# Changing a nanobody against a Spo0E-like protein

The target is a Spo0E-like sporulation regulatory protein: MSSLSIVNKTQEIYPSSLEKIEKKRKQLFHTAKTYGIYAPETLRCSRELDLLIVEFQEKCLSVQIDS

The starting nanobody, numbered sequentially along its chain, is: QVQLQESGGGLVQAGGSLRLSCAASGGTSSIELMAWFRQAPGKAREFAAGILRRRGFADYEDSVKGRFTISRDNAKNTMYLQMNSLKPEDTAVYYCAALVNPGKYYDNPEKAFDYWGKGTQVTVSS

Here is the predicted structure of the unmutated complex.
């Protein structure tokens, strides 16, 4: 399975994960500008973004293994 | 236990530049946010710039925005502050700080930070 085929399979299976990541990244920028970078809301948002990225990376590895 | 070590302070003429470094060691994987604070003579210690550990998102106090740039090198566990267009009012002791335990609210922003360096002096002459 080629590397291009792996990318296409990931996009077909997990499009909502990419949307969730982008939405959370925009939320992080907003909370930092509104409340400050050290505010609990901003740090919570940063942790949530980290979890979404890790979850996406785990799904990408799972697709690669199944091929 | 996180340990923080600043370096790069000194004497510089107005309009000049300095680059501060903060080397972190110990439990560095637990750090959520790193920041620079500064304390001018006779004043309270104030937030100058901060950077999220994992994503590199940075924010600045208005008085330094556009002149100071915070950055990090995760491979070296080192944070930097590039200070350009320095003014006499930038004269202060600069402290590196690390926030590990999020979720606390304080009226004083410095109380949100758990670990502190010893500080490095920056003096900007006219």
């Amino acid at each position: 399975m080629s590397s291009l085929s792996i990318v296409n399979k990931t996009q077909e299976i997990y499009p909502s994960s990419l949307e969730k990541i982008e939405k959370k990244r925009k939320q992080l920028f907003h909370t930092a500008k509104t409340y400050g970078i050290y505010a609990p809301e901003t740090l919570r948002c940063s942790r949530e973004l980290d979890l979404l990225i890790v979850e996406f990376q785990e799904k990408c590895l799972s697709v690669q293994i199944d091929s | 236990q996180v340990q923080l070590q600043e370096s790069g302070g000194g004497l510089v003429q107005a309009g000049g530049s300095l680059r501060l470094s903060c080397a972190a060691s110990g439990g560095t994987s637990s750090i959520e946010l790193m920041a620079w604070f500064r304390q001018a003579p006779g004043k309270a210690r104030e937030f100058a710039a901060g950077i999220l550990r994992r994503r590199g998102f940075a924010d600045y106090e208005d008085s330094v925005k556009g002149r100071f740039t915070i950055s990090r090198d995760n491979a070296k566990n080192t944070m930097y502050l590039q200070m350009n267009s320095l003014k006499p009012e930038d004269t202060a002791v600069y402290y590196c700080a690390a926030l590990v335990n999020p979720g606390k609210y304080y009226d004083n922003p410095e109380k949100a930070f758990d670990y502190w360096g010893k500080g490095t002096q920056v003096t900007v002459s006219s």

All structures and outcomes here come from computational prediction, and none has been confirmed by experiment.

1. The first mutant changes binder Glu32 to Arg, Arg55 to Gly and Phe57 to Tyr. In the starting design, our first reference, Glu32 touches target Arg47, Arg55 meets target Leu49, Asp50 and Ile53, and Phe57 rests on target Phe29, Ala32 and Ile37. Once these changes are made, the predicted interaction is undermined. The mutant cannot be placed reliably on the target. Losing Arg55's contacts without compensation may contribute, as may a hydroxyl on a nonpolar patch.

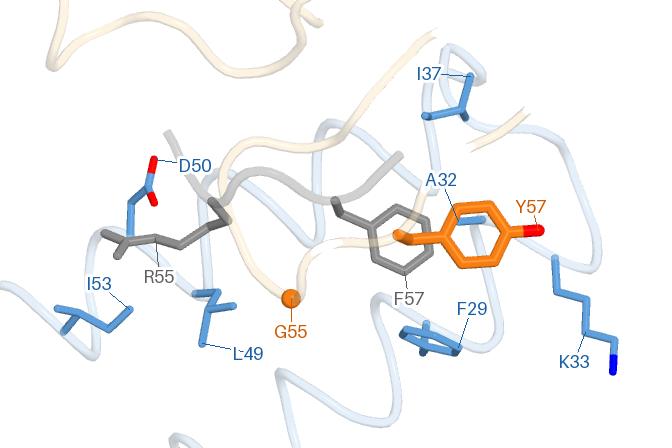
Phe57 to Tyr and Arg55 to Gly are shown with old side chains gray, new ones orange, and target residues, including Phe29 and Asp50, blue. These views use one predicted model apiece and draw its polar contacts as dashes; only those that persist from model to model count as bonds in the text.

2. Next come Gly50 to Ile and Pro102 to Tyr. Gly50 grazes target Ile37, and Pro102 lies against target Leu43. The double mutation severely compromises predicted affinity. No dependable complex emerges, but both replacements add bulk and alter backbone flexibility, which could distort the binding loops.

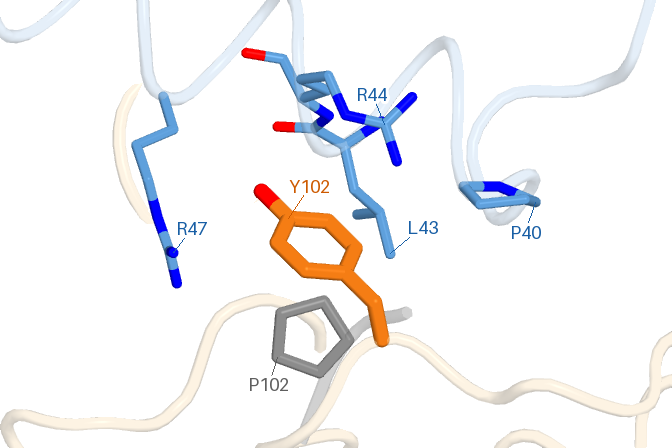
Pro102 to Tyr appears beside target Pro40, Leu43 and Arg47.

3. This mutant combines Leu52 to Ala, Gly103 to Ile and Phe113 to Trp. Leu52 contacts target Leu28 and Ile37, Gly103 skims target Pro40, and Phe113 meets target Tyr38. Here's the takeaway: predicted binding deteriorates sharply. The new contacts are uncertain, though alanine probably leaves a hydrophobic space underfilled.

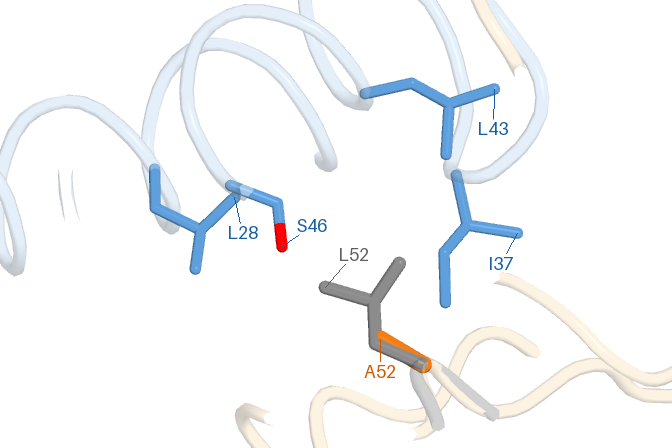
Leu52 to Ala is overlaid on the reference pose, near target Leu28 and Ile37.

4. The changes are Leu52 to Ile, Lys104 to Glu and Pro109 to Tyr. Leu52 sits on target Leu28 and Ile37, Lys104 brushes target Pro40, and Pro109 leans on target Tyr38. Bearing these substitutions, the binder is predicted to bind far less strongly. Its placement is unresolved. Isoleucine's branch near the backbone may fit poorly, or the CDR3 loop may need proline's rigidity.

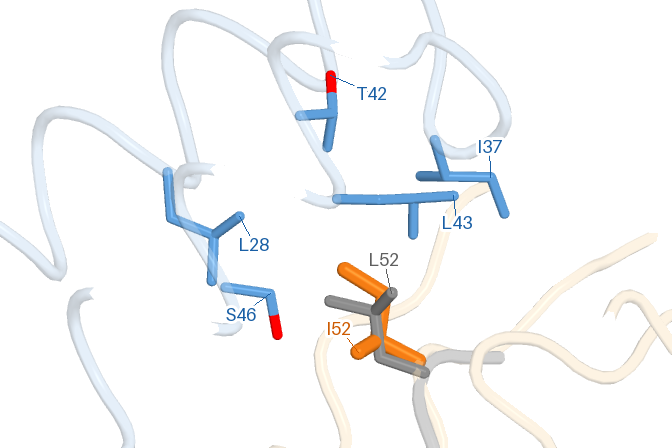
Leu52 to Ile is shown among target Leu28, Ile37 and Leu43.

5. Three changes fall in the CDR2 loop: Leu52 to Met, Arg54 to Tyr and Arg55 to Ser. Leu52 touches target Leu28 and Ile37, while both arginines form salt bridges to target Asp50. Once they are replaced, the modelled interaction is weakened. The geometry is uncertain, but this mutant may gain too little to offset losing both charge pairs.

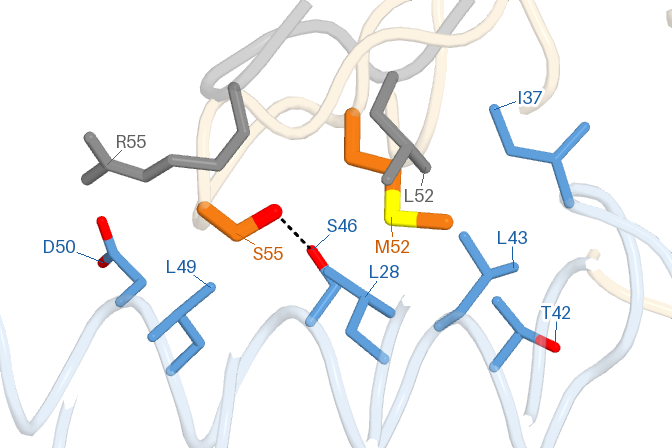
Leu52 to Met and Arg55 to Ser appear with target Leu28, Leu49 and Asp50.

6. This mutant pairs Phe57 to His with Asp59 to Ser. Phe57 covers target Phe29, Ala32 and Ile37, and Asp59 touches Ile37 and forms a salt bridge with target Lys33. The paired mutation compromises computed affinity. No clear binding mode results. A more polar ring plausibly suits this greasy patch less well, and serine cannot keep the salt bridge.

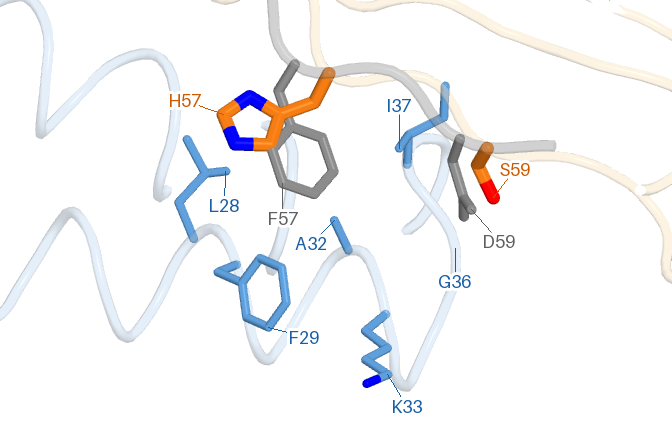
Phe57 to His and Asp59 to Ser face target Phe29, Lys33 and Ile37.

7. Now consider Arg55 to Ala, Asp59 to Arg and Lys104 to Arg. Arg55 pairs with target Asp50 and Asp59 with target Lys33, while Lys104 just reaches target Pro40. The takeaway is that predicted binding deteriorates. There is no trustworthy structure, but two salt bridges become impossible, and Arg59 may repel Lys33.

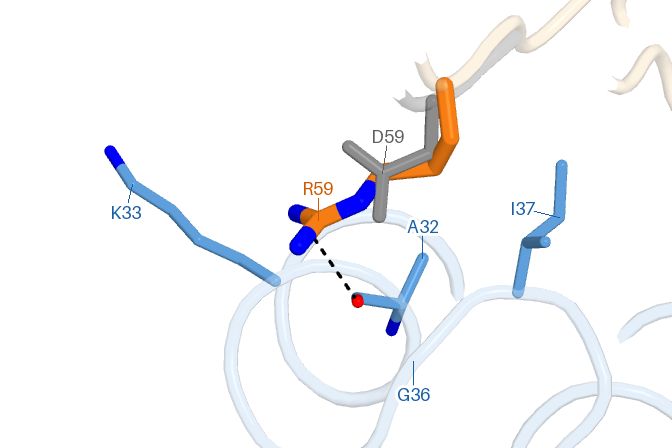
Asp59 to Arg is drawn near target Lys33 and Ile37.

8. The next changes are Leu52 to Phe, Tyr105 to Gly and Asp107 to Tyr. Leu52 contacts target Leu28 and Ile37, while the other two have no consistent partner. Bearing these substitutions, the binder is predicted to bind more strongly, and it becomes the reference. Phe52 reaches target Ile37, Leu43 and Ser46. Tyr107 lies on target Ala39 and Pro40 and hydrogen-bonds to Glu41, while Gly105 makes only glancing contact. The two new rings probably outweigh the side effects: binder Arg54 loosens from target Asp50, and binder Glu32 now sits near that like charge.

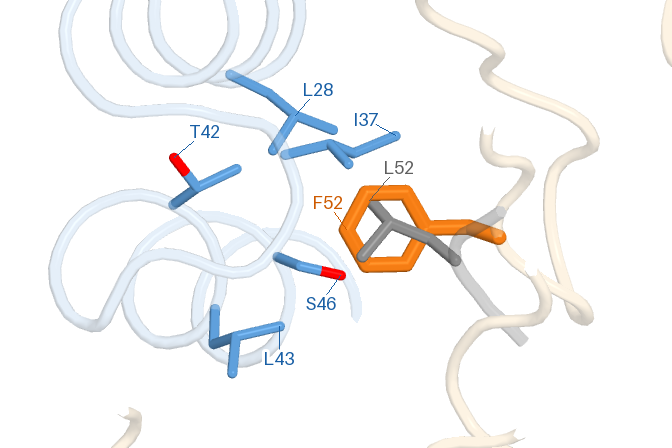
Leu52 to Phe is shown with target Ile37, Leu43 and Ser46.

9. This mutant changes Glu32 to Gln and Arg54 to Ala. Glu32 lies close to target Asp50, which Arg54 only brushes. Once these changes are made, the predicted interaction is badly undermined. The binder finds no convincing position, and the sparse earlier contacts do not explain so large a loss.

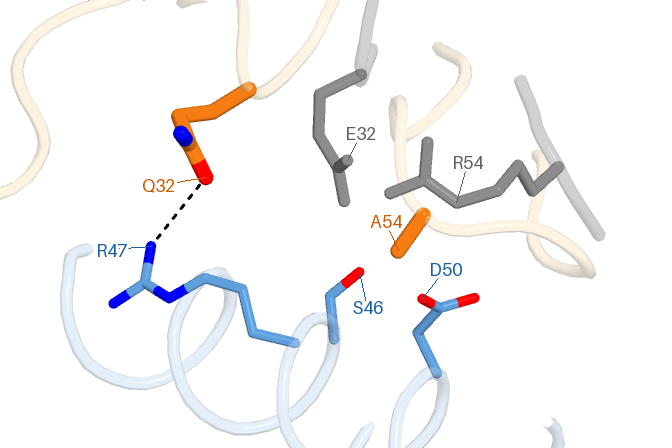
Glu32 to Gln and Arg54 to Ala appear near target Arg47 and Asp50.

10. Next are Glu32 to Arg, Arg54 to Tyr and Arg55 to Ser. All three old residues lie near target Asp50, with Arg55 forming a salt bridge to it and also contacting target Ser46 and Leu49. The triple mutation greatly boosts predicted affinity and gives the new reference. Arg32 hydrogen-bonds to the backbone of target Leu43, despite the target's nearby Arg47. Tyr54 lies along target Asp50, Ile53 and Val54 and hydrogen-bonds to Gln57, while Ser55 still touches Leu49. Binder Tyr106 gains a backbone hydrogen bond with target Tyr38, and binder Phe57 leaves target Ile37. Relief of acid repulsion and broader packing likely help. These changes also appeared in mutants 1 and 5, so their value seems to depend on the residues around them.

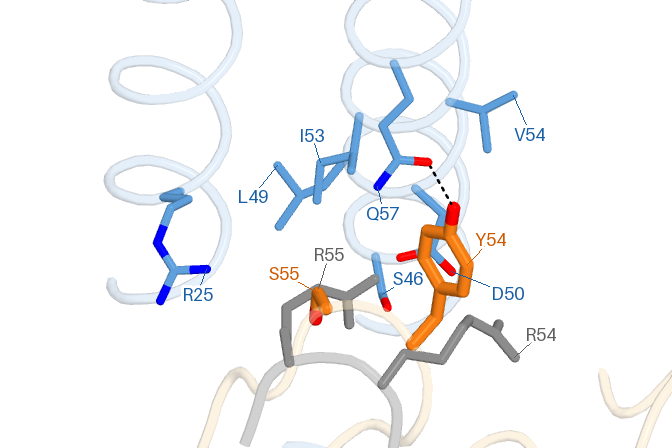
Arg55 to Ser and Arg54 to Tyr are shown with target Leu49, Asp50, Ile53 and Gln57.

11. This mutant carries Tyr54 to Trp, Phe57 to Glu and Leu99 to Tyr. Tyr54 lines the target helix around Ile53, Phe57 covers target Leu28, Phe29 and Ala32, and Leu99 touches target Leu43. Here's the takeaway: modelled binding deteriorates steeply. With no reliable complex to inspect, one suspect is the cost of putting a charged glutamate against nonpolar side chains.

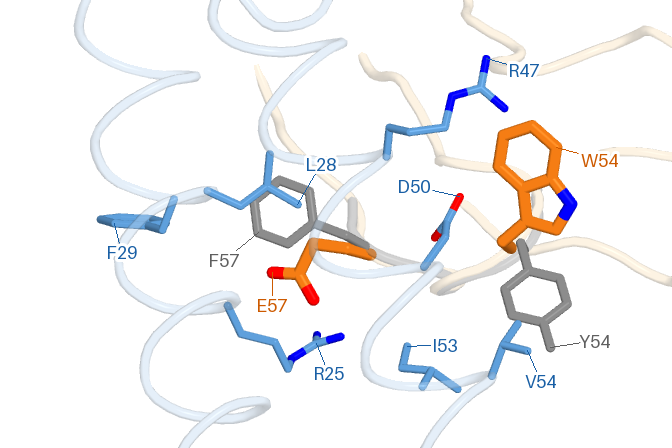
Tyr54 to Trp and Phe57 to Glu are superimposed on the reference pose, beside target Phe29 and Ile53.

12. The changes are Phe57 to Tyr, Gly103 to Asp and Tyr107 to Gly. Phe57 occupies the patch around target Phe29, Gly103 grazes target Leu43, and Tyr107 spans target Tyr35, Ala39, Pro40 and Glu41. Bearing these substitutions, the binder is expected to bind much less strongly. Its orientation is uncertain. Glycine cannot supply Tyr107's ring or hydroxyl, which probably accounts for part of the loss.

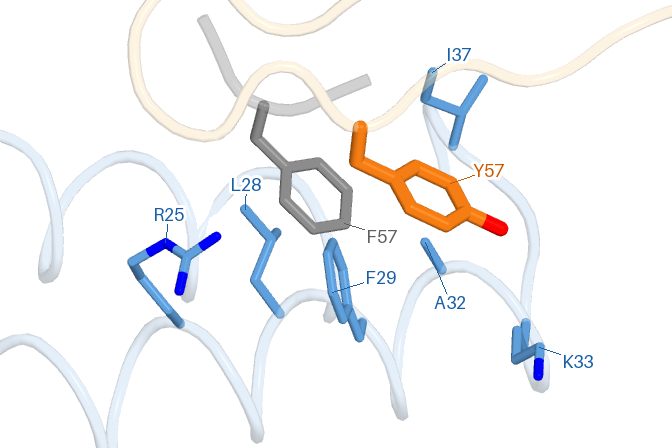
Phe57 to Tyr is drawn against target Leu28, Phe29 and Ala32.

13. Next come Leu33 to Ile, Leu99 to Ala and Lys104 to Gln. Leu33 rests on target Ile37 and Tyr38, Leu99 meets target Leu43, and Lys104 skims target Pro40 and Leu43. Once these changes are made, the computed interaction is severely undermined. No new contacts can be assigned with confidence, but reshaping one leucine and shortening another may loosen the hydrophobic centre.

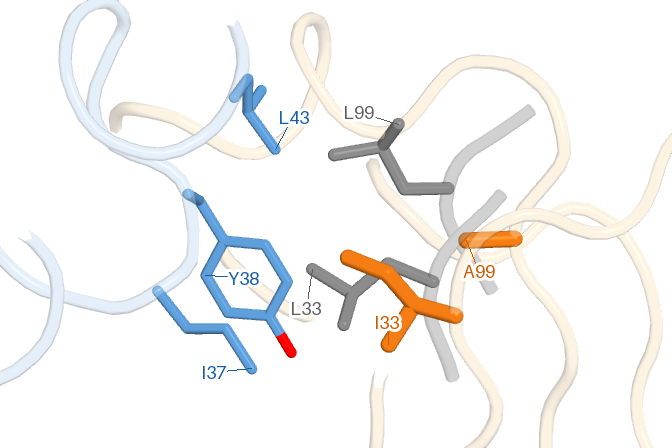
Leu33 to Ile and Leu99 to Ala appear with target Ile37, Tyr38 and Leu43.

14. This mutant makes Gly103 to Leu, Asn108 to Met and Phe113 to Trp changes. Gly103 lightly touches target Leu43, while Asn108 brushes target Tyr38 and Phe113 presses against it. The combined mutation heavily compromises predicted affinity. The complex is poorly defined. Tryptophan may crowd Tyr38, consistent with mutant 3, although neither mutant isolates it.

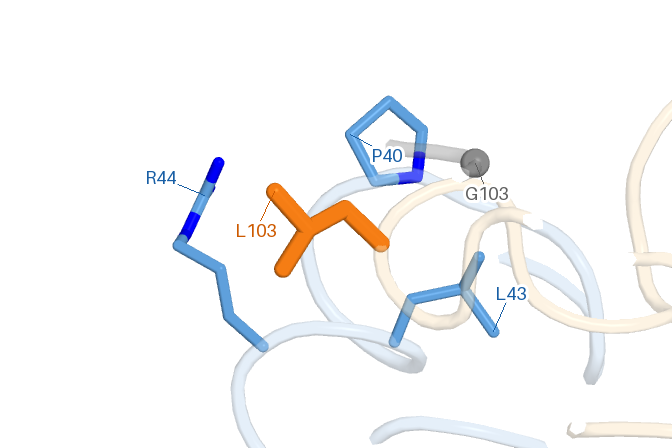
Gly103 to Leu is laid onto the reference pose, near target Pro40, Leu43 and Arg44.

15. Now take Tyr54 to Leu and Asn101 to Glu. Tyr54 contacts target Asp50, Ile53, Val54 and Gln57, whereas Asn101 hardly reaches target Arg47. The takeaway is that predicted binding improves, making this the reference. Glu101 forms a salt bridge with Arg47, and Leu54 keeps the contacts with Asp50 and Ile53. Binder Arg32 also settles against target Leu43, and the backbone of binder Ser55 hydrogen-bonds to target Arg25. The new charge pair plausibly helps, though the two changes cannot be separated.

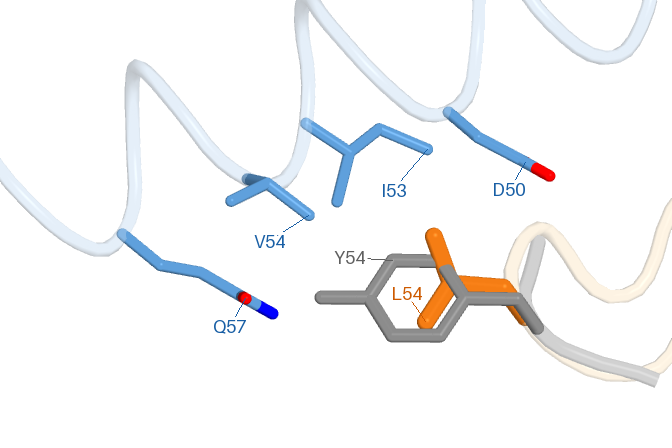
Tyr54 to Leu is shown beside target Asp50, Ile53, Val54 and Gln57.

16. The changes are Arg32 to Leu, Tyr106 to Trp and Pro109 to Met. Arg32 and Tyr106 hydrogen-bond to the target backbone at Leu43 and Tyr38 respectively, and Pro109 rests on Tyr38. Bearing these substitutions, the binder is predicted to bind far less strongly. Leu32 still touches target Leu43 and Arg47, and Met109 still meets Tyr38, but Trp106 makes only faint contact. Losing both hydrogen bonds likely outweighs the packing that binder Pro102 gains.

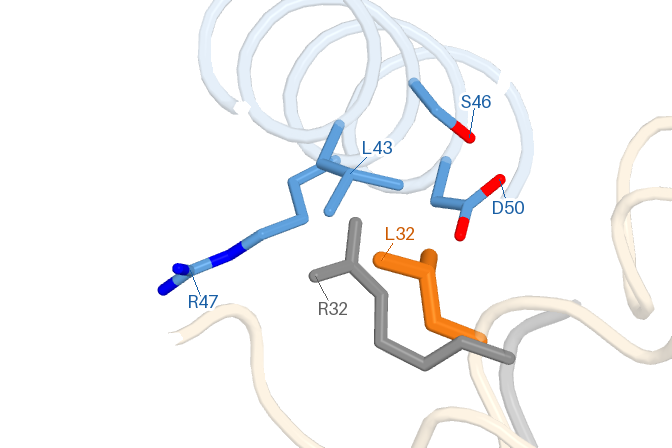
Arg32 to Leu appears among target Leu43, Arg47 and Asp50.

17. This mutant combines Leu33 to Phe, Phe57 to Ile and Leu99 to Pro. Leu33 contacts target Ile37 and Tyr38, Phe57 covers target Leu28, Phe29 and Ala32, and Leu99 meets target Leu43. Once these changes are made, the predicted interaction is greatly undermined. Phe33 keeps the same partners, Ile57 trades Ala32 for target Arg25, and Pro99 shifts to Tyr38. Binder Arg32 leaves Leu43 for a salt bridge with target Asp50, and binder Phe47 loses Tyr38. The new polar contacts apparently cannot make up for disturbed central packing.

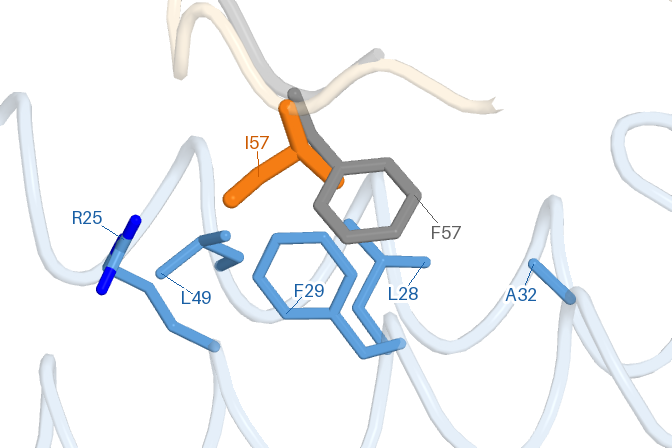
Phe57 to Ile is drawn with target Arg25, Leu28 and Phe29.

18. Consider Arg32 to Ser, Leu54 to Glu and Leu99 to Gln. Arg32 engages target Leu43 and Arg47, Leu54 touches target Asp50 and Ile53, and Leu99 leans on Leu43. This triple mutation compromises predicted affinity. Ser32 has no lasting contact, Glu54 retains only Asp50, and Gln99 stays on Leu43. Likely costs are the lost hydrogen bond from Arg32 and an acid placed beside another acid.

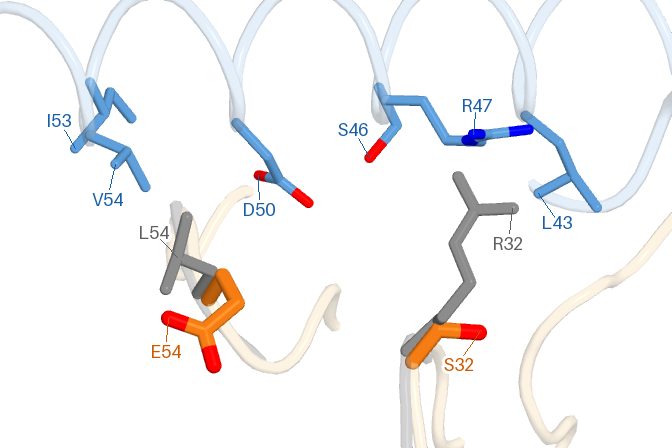
Leu54 to Glu and Arg32 to Ser appear with target Leu43, Arg47, Asp50 and Ile53.

The best design is mutant 15, predicted to bind far better than the start. It carries Glu32 to Arg, Leu52 to Phe, Arg54 to Leu, Arg55 to Ser, Asn101 to Glu, Tyr105 to Gly and Asp107 to Tyr.

Its sequence is: QVQLQESGGGLVQAGGSLRLSCAASGGTSSIRLMAWFRQAPGKAREFAAGIFRLSGFADYEDSVKGRFTISRDNAKNTMYLQMNSLKPEDTAVYYCAALVEPGKGYYNPEKAFDYWGKGTQVTVSS

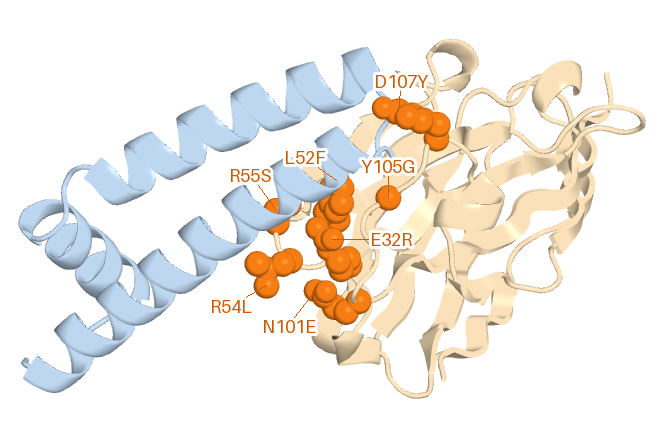
The whole complex shows the target in pale blue and the binder in pale orange, with side chains that differ from the start as orange spheres.

Because every mutant combines changes, the preferences at single positions are inferences. The predictions favor a close hydrophobic fit around target Ile37 and Tyr38, supplied by binder Leu33, Phe37, Phe47, Pro109 and Phe113. They also favor phenylalanine at binder position 52, between target Leu28, Ile37 and Leu43, another at 57 against target Phe29, and leucine at 99 against Leu43.

Around that centre, they favor binder Arg32 and Tyr106 hydrogen-bonding to the target backbone, an acid at 101 facing target Arg47, and tyrosine at 107 reaching target Pro40 and Glu41. With Phe52 and Arg32 present, salt bridges to target Asp50 appear dispensable, and leucine at binder position 54 with serine at 55 suits that helix.

The predictions argue against combinations that put polar side chains at binder position 57, shrink 52, enlarge 113 to tryptophan, replace Leu33, Leu99 or Pro109, or bring an acid close to target Asp50.